# Shaping a nanobody against a cupin domain protein

The target is an (S)-ureidoglycine aminohydrolase cupin domain-containing protein from Pseudomonadota.

Target sequence: MSITQLSTSLRQQDMQAIGPVTNLGAIIESGDVQAYALGTFGAPTDPVSAGYFGVTRGVFRMTYPFNEQATVVHGVVKLTDVAAGTSVTYRAGDSWFVTQGTEVLWEIESDFFIKHFFAVVK

Starting nanobody: EVQLVESGGGLVQPGRSLTLSCAASGFTLSNLMAGWYRQAPGKQRELVAAIFVDLPFYADSVKGRFTISRDNAKNSIYLQMNSLRPEDTALYYCAAAPLFRFPNPEYWGQGTQVTVSS

Structure prediction before any mutation:
Amino acid sequence: MSITQLSTSLRQQDMQAIGPVTNLGAIIESGDVQAYALGTFGAPTDPVSAGYFGVTRGVFRMTYPFNEQATVVHGVVKLTDVAAGTSVTYRAGDSWFVTQGTEVLWEIESDFFIKHFFAVVK
Amino acid sequence: EVQLVESGGGLVQPGRSLTLSCAASGFTLSNLMAGWYRQAPGKQRELVAAIFVDLPFYADSVKGRFTISRDNAKNSIYLQMNSLRPEDTALYYCAAAPLFRFPNPEYWGQGTQVTVSS
């Protein structure tokens, strides 16, 4: 029973460091890719959750563990749907939806990247 | 073999404190989400607290009273329970899963009883 404002001015220093993206099940292909988080709804253990995810420059692969809507808050990322072989570059204000089980290659093309996500585990 | 082993439960008076411990063997906790669930008689099991890396999560009913922590060198998590109330009486389970499987945790302990009574 509330409205939560989602800031578009949030930056790395506003977020909790959570270690390399390998802690999330990702496979790093290049770079020292460190992850950051700040929850906005629920917890990662809940079927429905939301938060900010931040990450430093680099390249990694991730098989998506949930259905996700995300909007870029800061920075630039190129996402490749590995099975389809298609890539799109996203920047602040751009959004995507990705289904659980999709393997995605992430190429972070800025010094830091931030998205807000809404996730539903099937 | 894979185990989570809880300890530290007991009978305490309201307002007192307890510390629960959970040690993992056969696997490493440091890259998992780990935490505590509880189940009182006649109630559904509920999440109490969980921790992923250094990021803790708490049920509203325990915020400000309970603190979860992790010691990776001991492959263990801890739950400091302060200002205990009769409503905290339950069987407390340690649980762990990869971050994204946590609505259905993969590893469970057998539980330790906490009873808060005058």

Every structure and binding effect described here comes from computed models of the complex, not from measurement.

## CDR3 and its neighbouring loops

The first candidate carries F102Y in the nanobody's CDR3 (numbering is sequential along each chain). The template, meaning the best design so far, is the starting nanobody, which the model cannot place reliably, so the partners of its Phe102 are unknown. The two designs score about the same. Tyr102 rests against the target's Thr45, but the added hydroxyl brings no apparent benefit and is not kept.

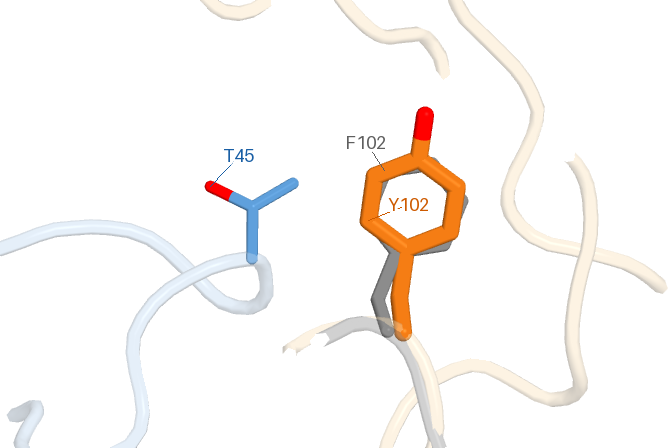
F102Y beside target Thr45, with the old side chain in gray, the new one in orange and the target in blue. In every panel, a dashed line is a polar contact in that particular model; some don't hold up in repeat predictions, and the text doesn't count them.

Next, F52S in CDR2 is paired with P103N in CDR3, replacing two nonpolar rings of uncertain placement with small polar side chains. This candidate is predicted to bind worse. Its pose is also unresolved, so contacts cannot say which mutation is responsible.

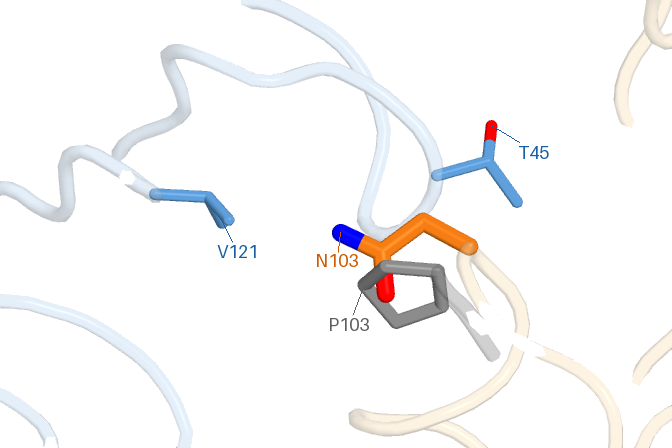
P103N near target Thr45 and Val121, with the old binder laid onto the new pose.

N31H in CDR1 comes together with F100M in CDR3, again with no known contacts to start from. The modelled interaction is essentially unchanged, and the template stays. The pose remains uncertain, though flexible methionine seems tolerable in this pairing.

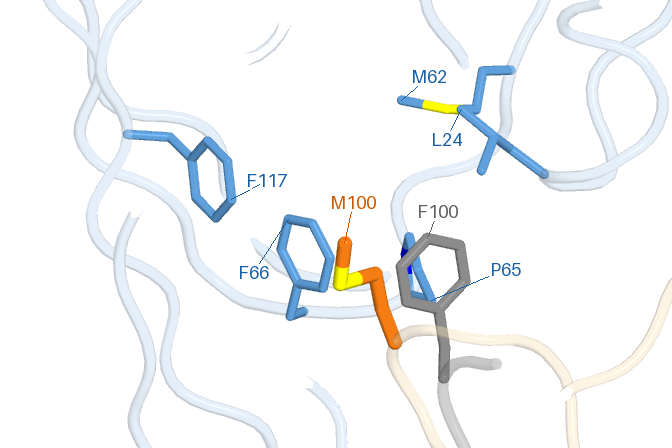
F100M among target Leu24, Met62, Pro65, Phe66 and Phe117.

F100I alone exchanges the same phenylalanine for an aliphatic side chain that branches at its beta carbon, next to the backbone. The predicted effect is negative, and no dependable pose emerges to explain it.

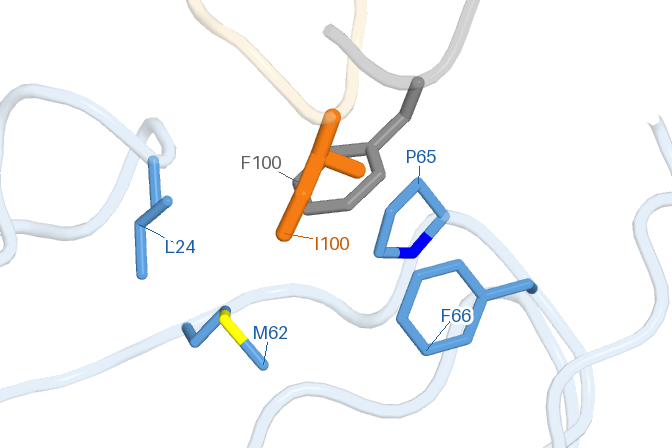
F100I with target Leu24, Met62, Pro65 and Phe66.

F100V puts a smaller beta-branched residue in place of that ring. It scores below the template and likewise lacks a settled pose. Taken together, isoleucine and valine suggest that bulk close to the backbone suits this loop position poorly.

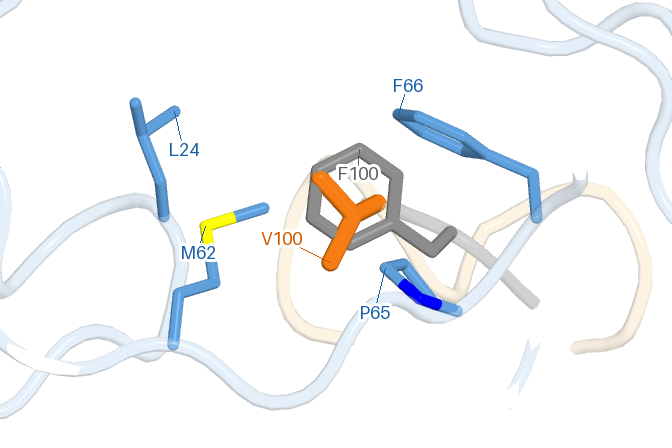
F100V with target Leu24, Met62, Pro65 and Phe66.

## The CDR2 surface

Still on the starting sequence, V53L lengthens a CDR2 side chain whose partners cannot be assigned. The candidate scores far above the template and replaces it. Leu53 lies against the target's Ile18, and the complex is now defined well enough to read its contacts. Leucine reaches one carbon farther than valine, which plausibly lets the two hydrophobic side chains meet and shield each other from water.

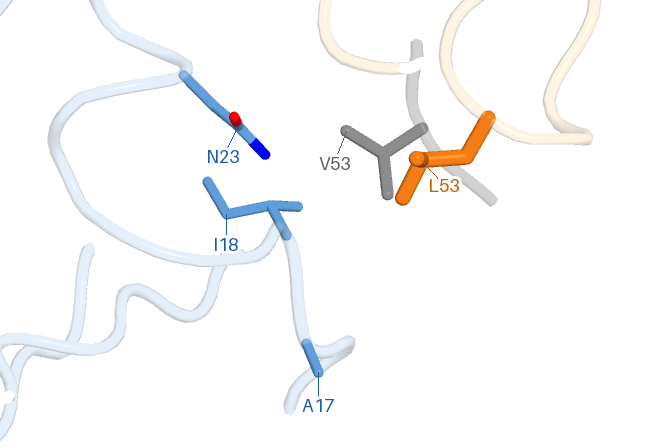
V53L near target Ala17, Ile18 and Asn23.

In this new template, the binder's Phe57 covers target Ala43, Pro44 and Thr45, and F57Y adds a hydroxyl to its ring. Predicted binding hardly moves, so phenylalanine stays. Tyrosine touches the same residues, suggesting that the ring does the work.

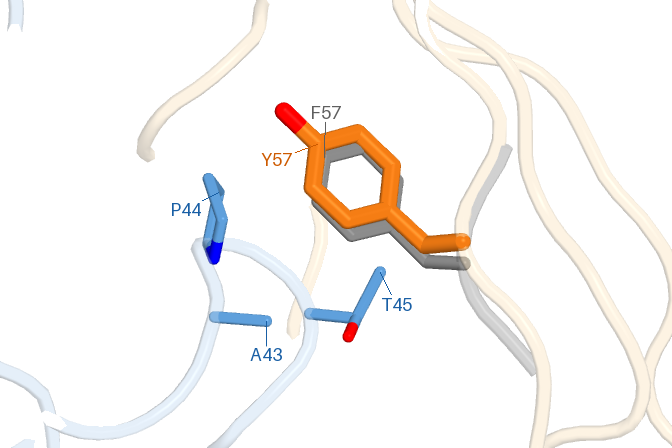
F57Y beside target Ala43, Pro44 and Thr45.

A50H places an imidazole ring where the binder's small Ala50 only grazes target Thr45. By the model, this candidate is far less likely to bind. It loses its defined pose, perhaps because there is too little room for histidine. A light contact need not mean that there is space to fill.

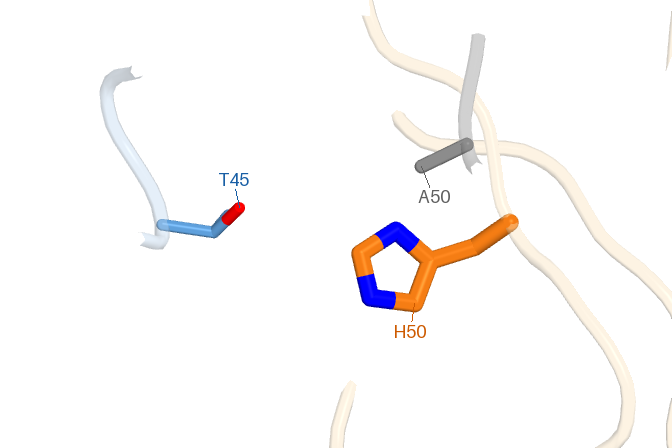
A50H next to target Thr45.

## CDR3 and CDR2 around the target's Leu24 and Thr45

F100L returns to the binder's Phe100, which now sits against target Leu24, Pro44 and Phe66. The modelled interaction gets stronger, and F100L joins V53L in the template. Leu100 keeps the contacts with Leu24 and Phe66 while giving up Pro44. It may fit this hydrophobic patch more comfortably than the ring does, without the beta branch of isoleucine or valine. Those two were tried before V53L, however, so the comparison is imperfect.

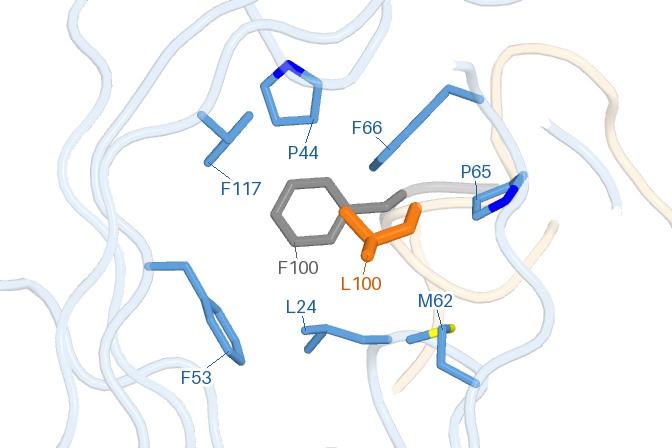
F100L amid target residues including Leu24, Pro44, Met62 and Phe66.

The next candidate combines F57H, at the ring covering target Ala43 through Thr45, with P103M, at a proline touching target Thr45 and Val121. It is predicted to bind worse. Met103 retains the proline's partners and adds Asp46 and Pro47, whereas His57 merely brushes Ala43. The loss of phenylalanine's broad nonpolar face may outweigh the gain, although neither mutation is tested alone.

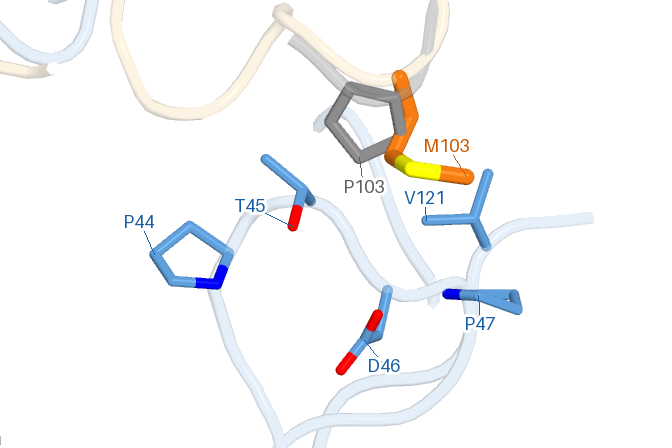
P103M alongside target Pro44, Thr45, Asp46, Pro47 and Val121.

L99M and F102Q both alter CDR3. The binder's Leu99 makes a backbone-to-backbone hydrogen bond with target Asn23 and nestles against Leu24 and Pro44, while its Phe102 touches target Thr45. The predicted effect is strongly negative. No reliable pose remains, so it is only a guess that the two more flexible side chains hold the loop in shape less well.

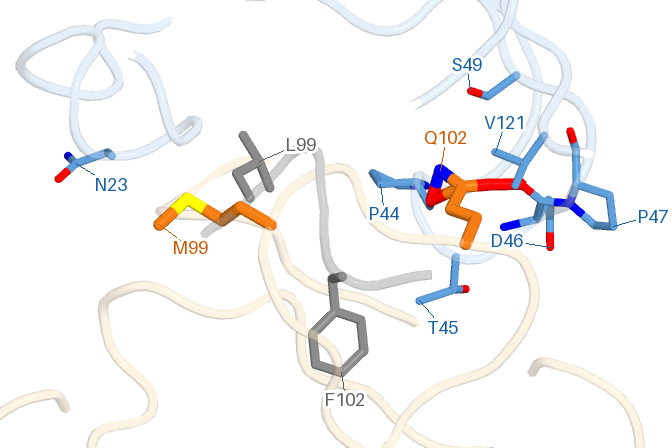
L99M and F102Q with target residues including Asn23, Pro44 and Thr45.

N104Y enlarges a CDR3 residue that only just reaches target Val121. The candidate falls far below the template in score. Tyr104 does settle against Val121, the binder's Leu100 gains target Pro65, and its Pro103 gains target Asp46 and Pro47. Yet the binder loses the hydrogen bond from Leu99 to target Asn23, along with the contacts of Phe57 with target Ala43 and Pro98 with target Gly25. The large ring appears to shift the binder away from interactions worth more than the new ones.

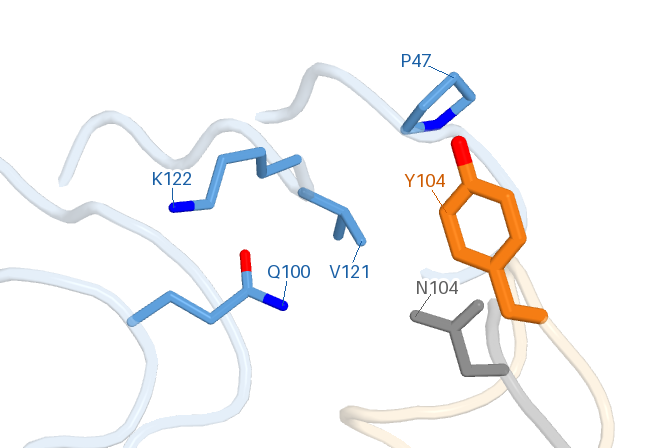
N104Y near target Pro47, Gln100, Val121 and Lys122.

L53W and L100W introduce tryptophan at two binder leucines, the first facing target Ile18 and the second target Leu24 and Phe66. The modelled interaction gets much weaker. Both tryptophans keep those partners, with Trp53 adding target Gly19 and Trp100 spreading onto target Ile18, Ala37, Pro44, Phe53 and Phe117. The binder's Asn31 also meets target Asn23, but its Arg101 loses a hydrogen bond to the backbone of target Gly25. One or both rings may be too bulky, touching more surface while fitting it less well.

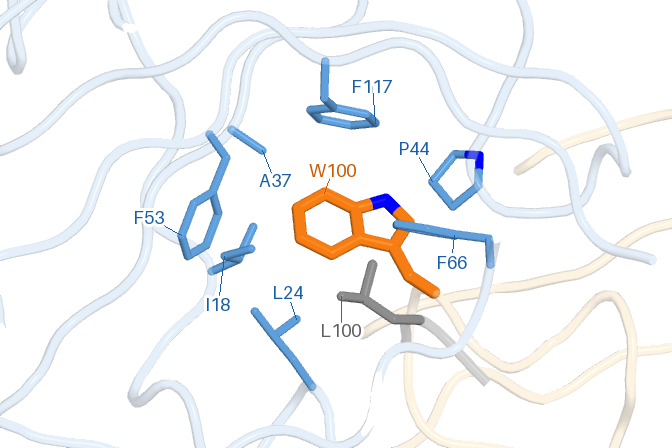
L100W surrounded by target Ile18, Leu24, Ala37, Pro44, Phe53, Phe66 and Phe117.

## The target's Ile18 and Asn23

F52P replaces a CDR2 phenylalanine that leans on target Ile18 and Asn23. This candidate is predicted to bind far worse, and the model can no longer place it with confidence. Proline removes the aromatic surface and also restricts the backbone, and either change could unsettle the loop that presents Leu53.

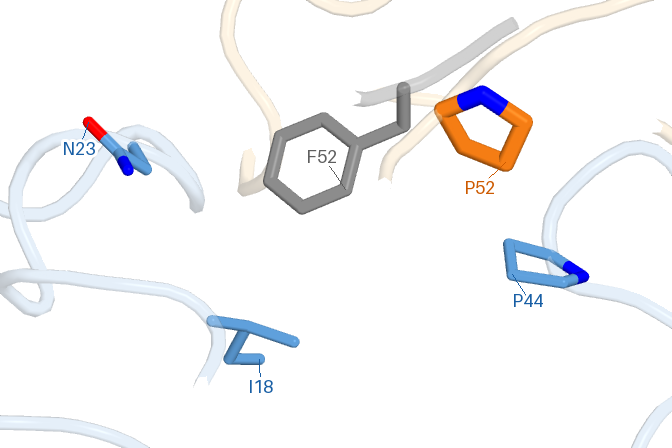
F52P near target Ile18, Asn23 and Pro44, with the variant laid onto the earlier design's pose.

L53M and L99I change shape while keeping roughly the same size, at the binder leucine on target Ile18 and the one on target Asn23, Leu24 and Pro44. The pair scores far below the template. Both side chains keep their packing partners, but the backbone hydrogen bond to Asn23 disappears, and the binder's Pro98 and Arg101 lose their packing and hydrogen bond, respectively, with target Gly25. New contacts from Leu100 to target Met62 and Pro65, and from Pro103 to target Asp46, do not compensate. Beta-branched Ile99 may distort the loop's backbone, though Met53 could contribute too.

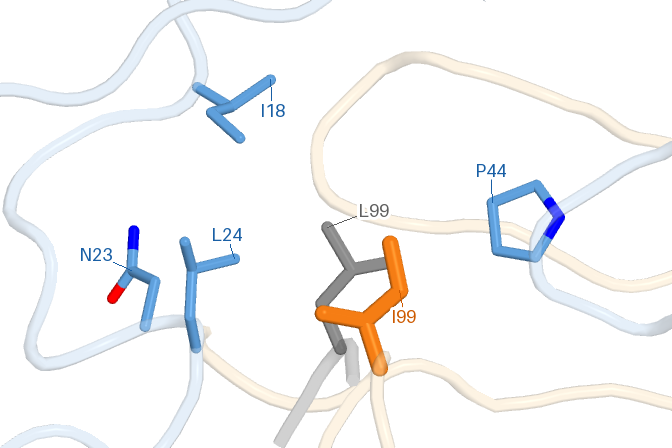
L99I with target Ile18, Asn23, Leu24 and Pro44.

## CDR3 between the target's loops

R101L and P103R together move a positive charge along CDR3. In the template, Arg101 hydrogen-bonds to the backbone of target Gly25 and lies against Gly25 and Pro65, while the binder's Pro103 touches target Thr45 and Val121. The predicted effect is positive, and both mutations are kept. Arg103 preserves the proline's contacts and forms hydrogen bonds to the backbone of target Pro44 and Asp46. Leu101 still touches Gly25, and neighbouring Leu100 gains a backbone-to-backbone hydrogen bond with target Leu24 and a contact with Met62, although the binder's Phe102 leaves Thr45. The new hydrogen bonds probably secure CDR3 on both sides, but the credit cannot be divided between the mutations.

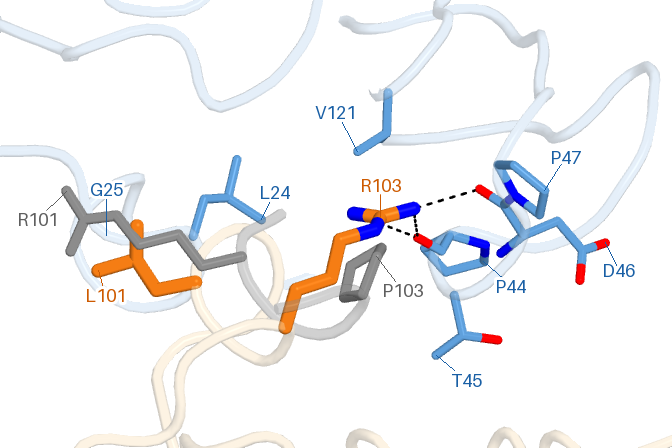
R101L and P103R with target residues including Leu24, Gly25, Pro44, Thr45, Asp46 and Val121.

## The interface as a whole

The best design carries V53L, F100L, R101L and P103R. It scores far above the starting nanobody, and its interface is predicted with confidence.

Final sequence: EVQLVESGGGLVQPGRSLTLSCAASGFTLSNLMAGWYRQAPGKQRELVAAIFLDLPFYADSVKGRFTISRDNAKNSIYLQMNSLRPEDTALYYCAAAPLLLFRNPEYWGQGTQVTVSS

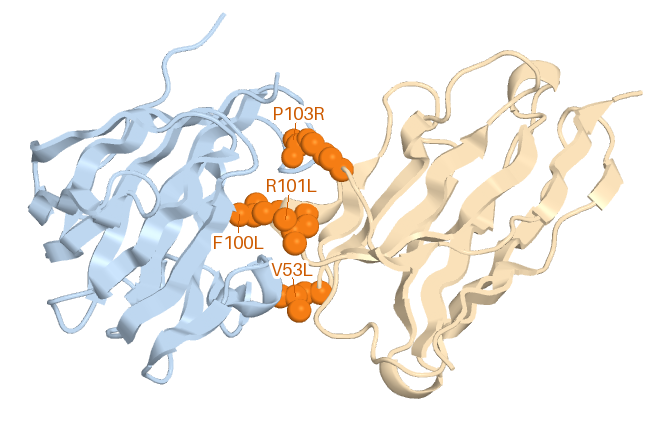
The whole final complex, with the target pale blue, the binder pale orange and the side chains that differ from the start as orange spheres.

The predictions favor a binder that combines moderately sized hydrophobic side chains with hydrogen bonds to the target's backbone. In CDR3, leucines at 99 and 100 cover the patch formed by target Leu24, Pro44, Met62 and Phe66, while their backbones pair with Asn23 and Leu24. The binder's Pro98 and Leu101 meet target Gly25, and arginine at 103, favored in combination with Leu101, donates hydrogen bonds to target Pro44 and Asp46.

In CDR2, the models prefer phenylalanine at 52 and leucine at 53 against target Ile18, phenylalanine or tyrosine at 57 over target Ala43 and Pro44, and small alanine over histidine at 50. Around these, the binder's Asn31 meets target Asn23, Leu55 meets target Gln16, and Met33 and framework Leu47 meet target Thr45.

The predictions argue against beta-branched residues at binder position 100, proline at 52 and tyrosine at 104. Paired mutations also cast doubt on tryptophan at 53 and 100, histidine at 57 and replacements for Leu99. Above all, the models disfavor extra contact that comes at the cost of hydrogen bonding to the target's backbone from Asn23 to Gly25, unless new hydrogen bonds take its place.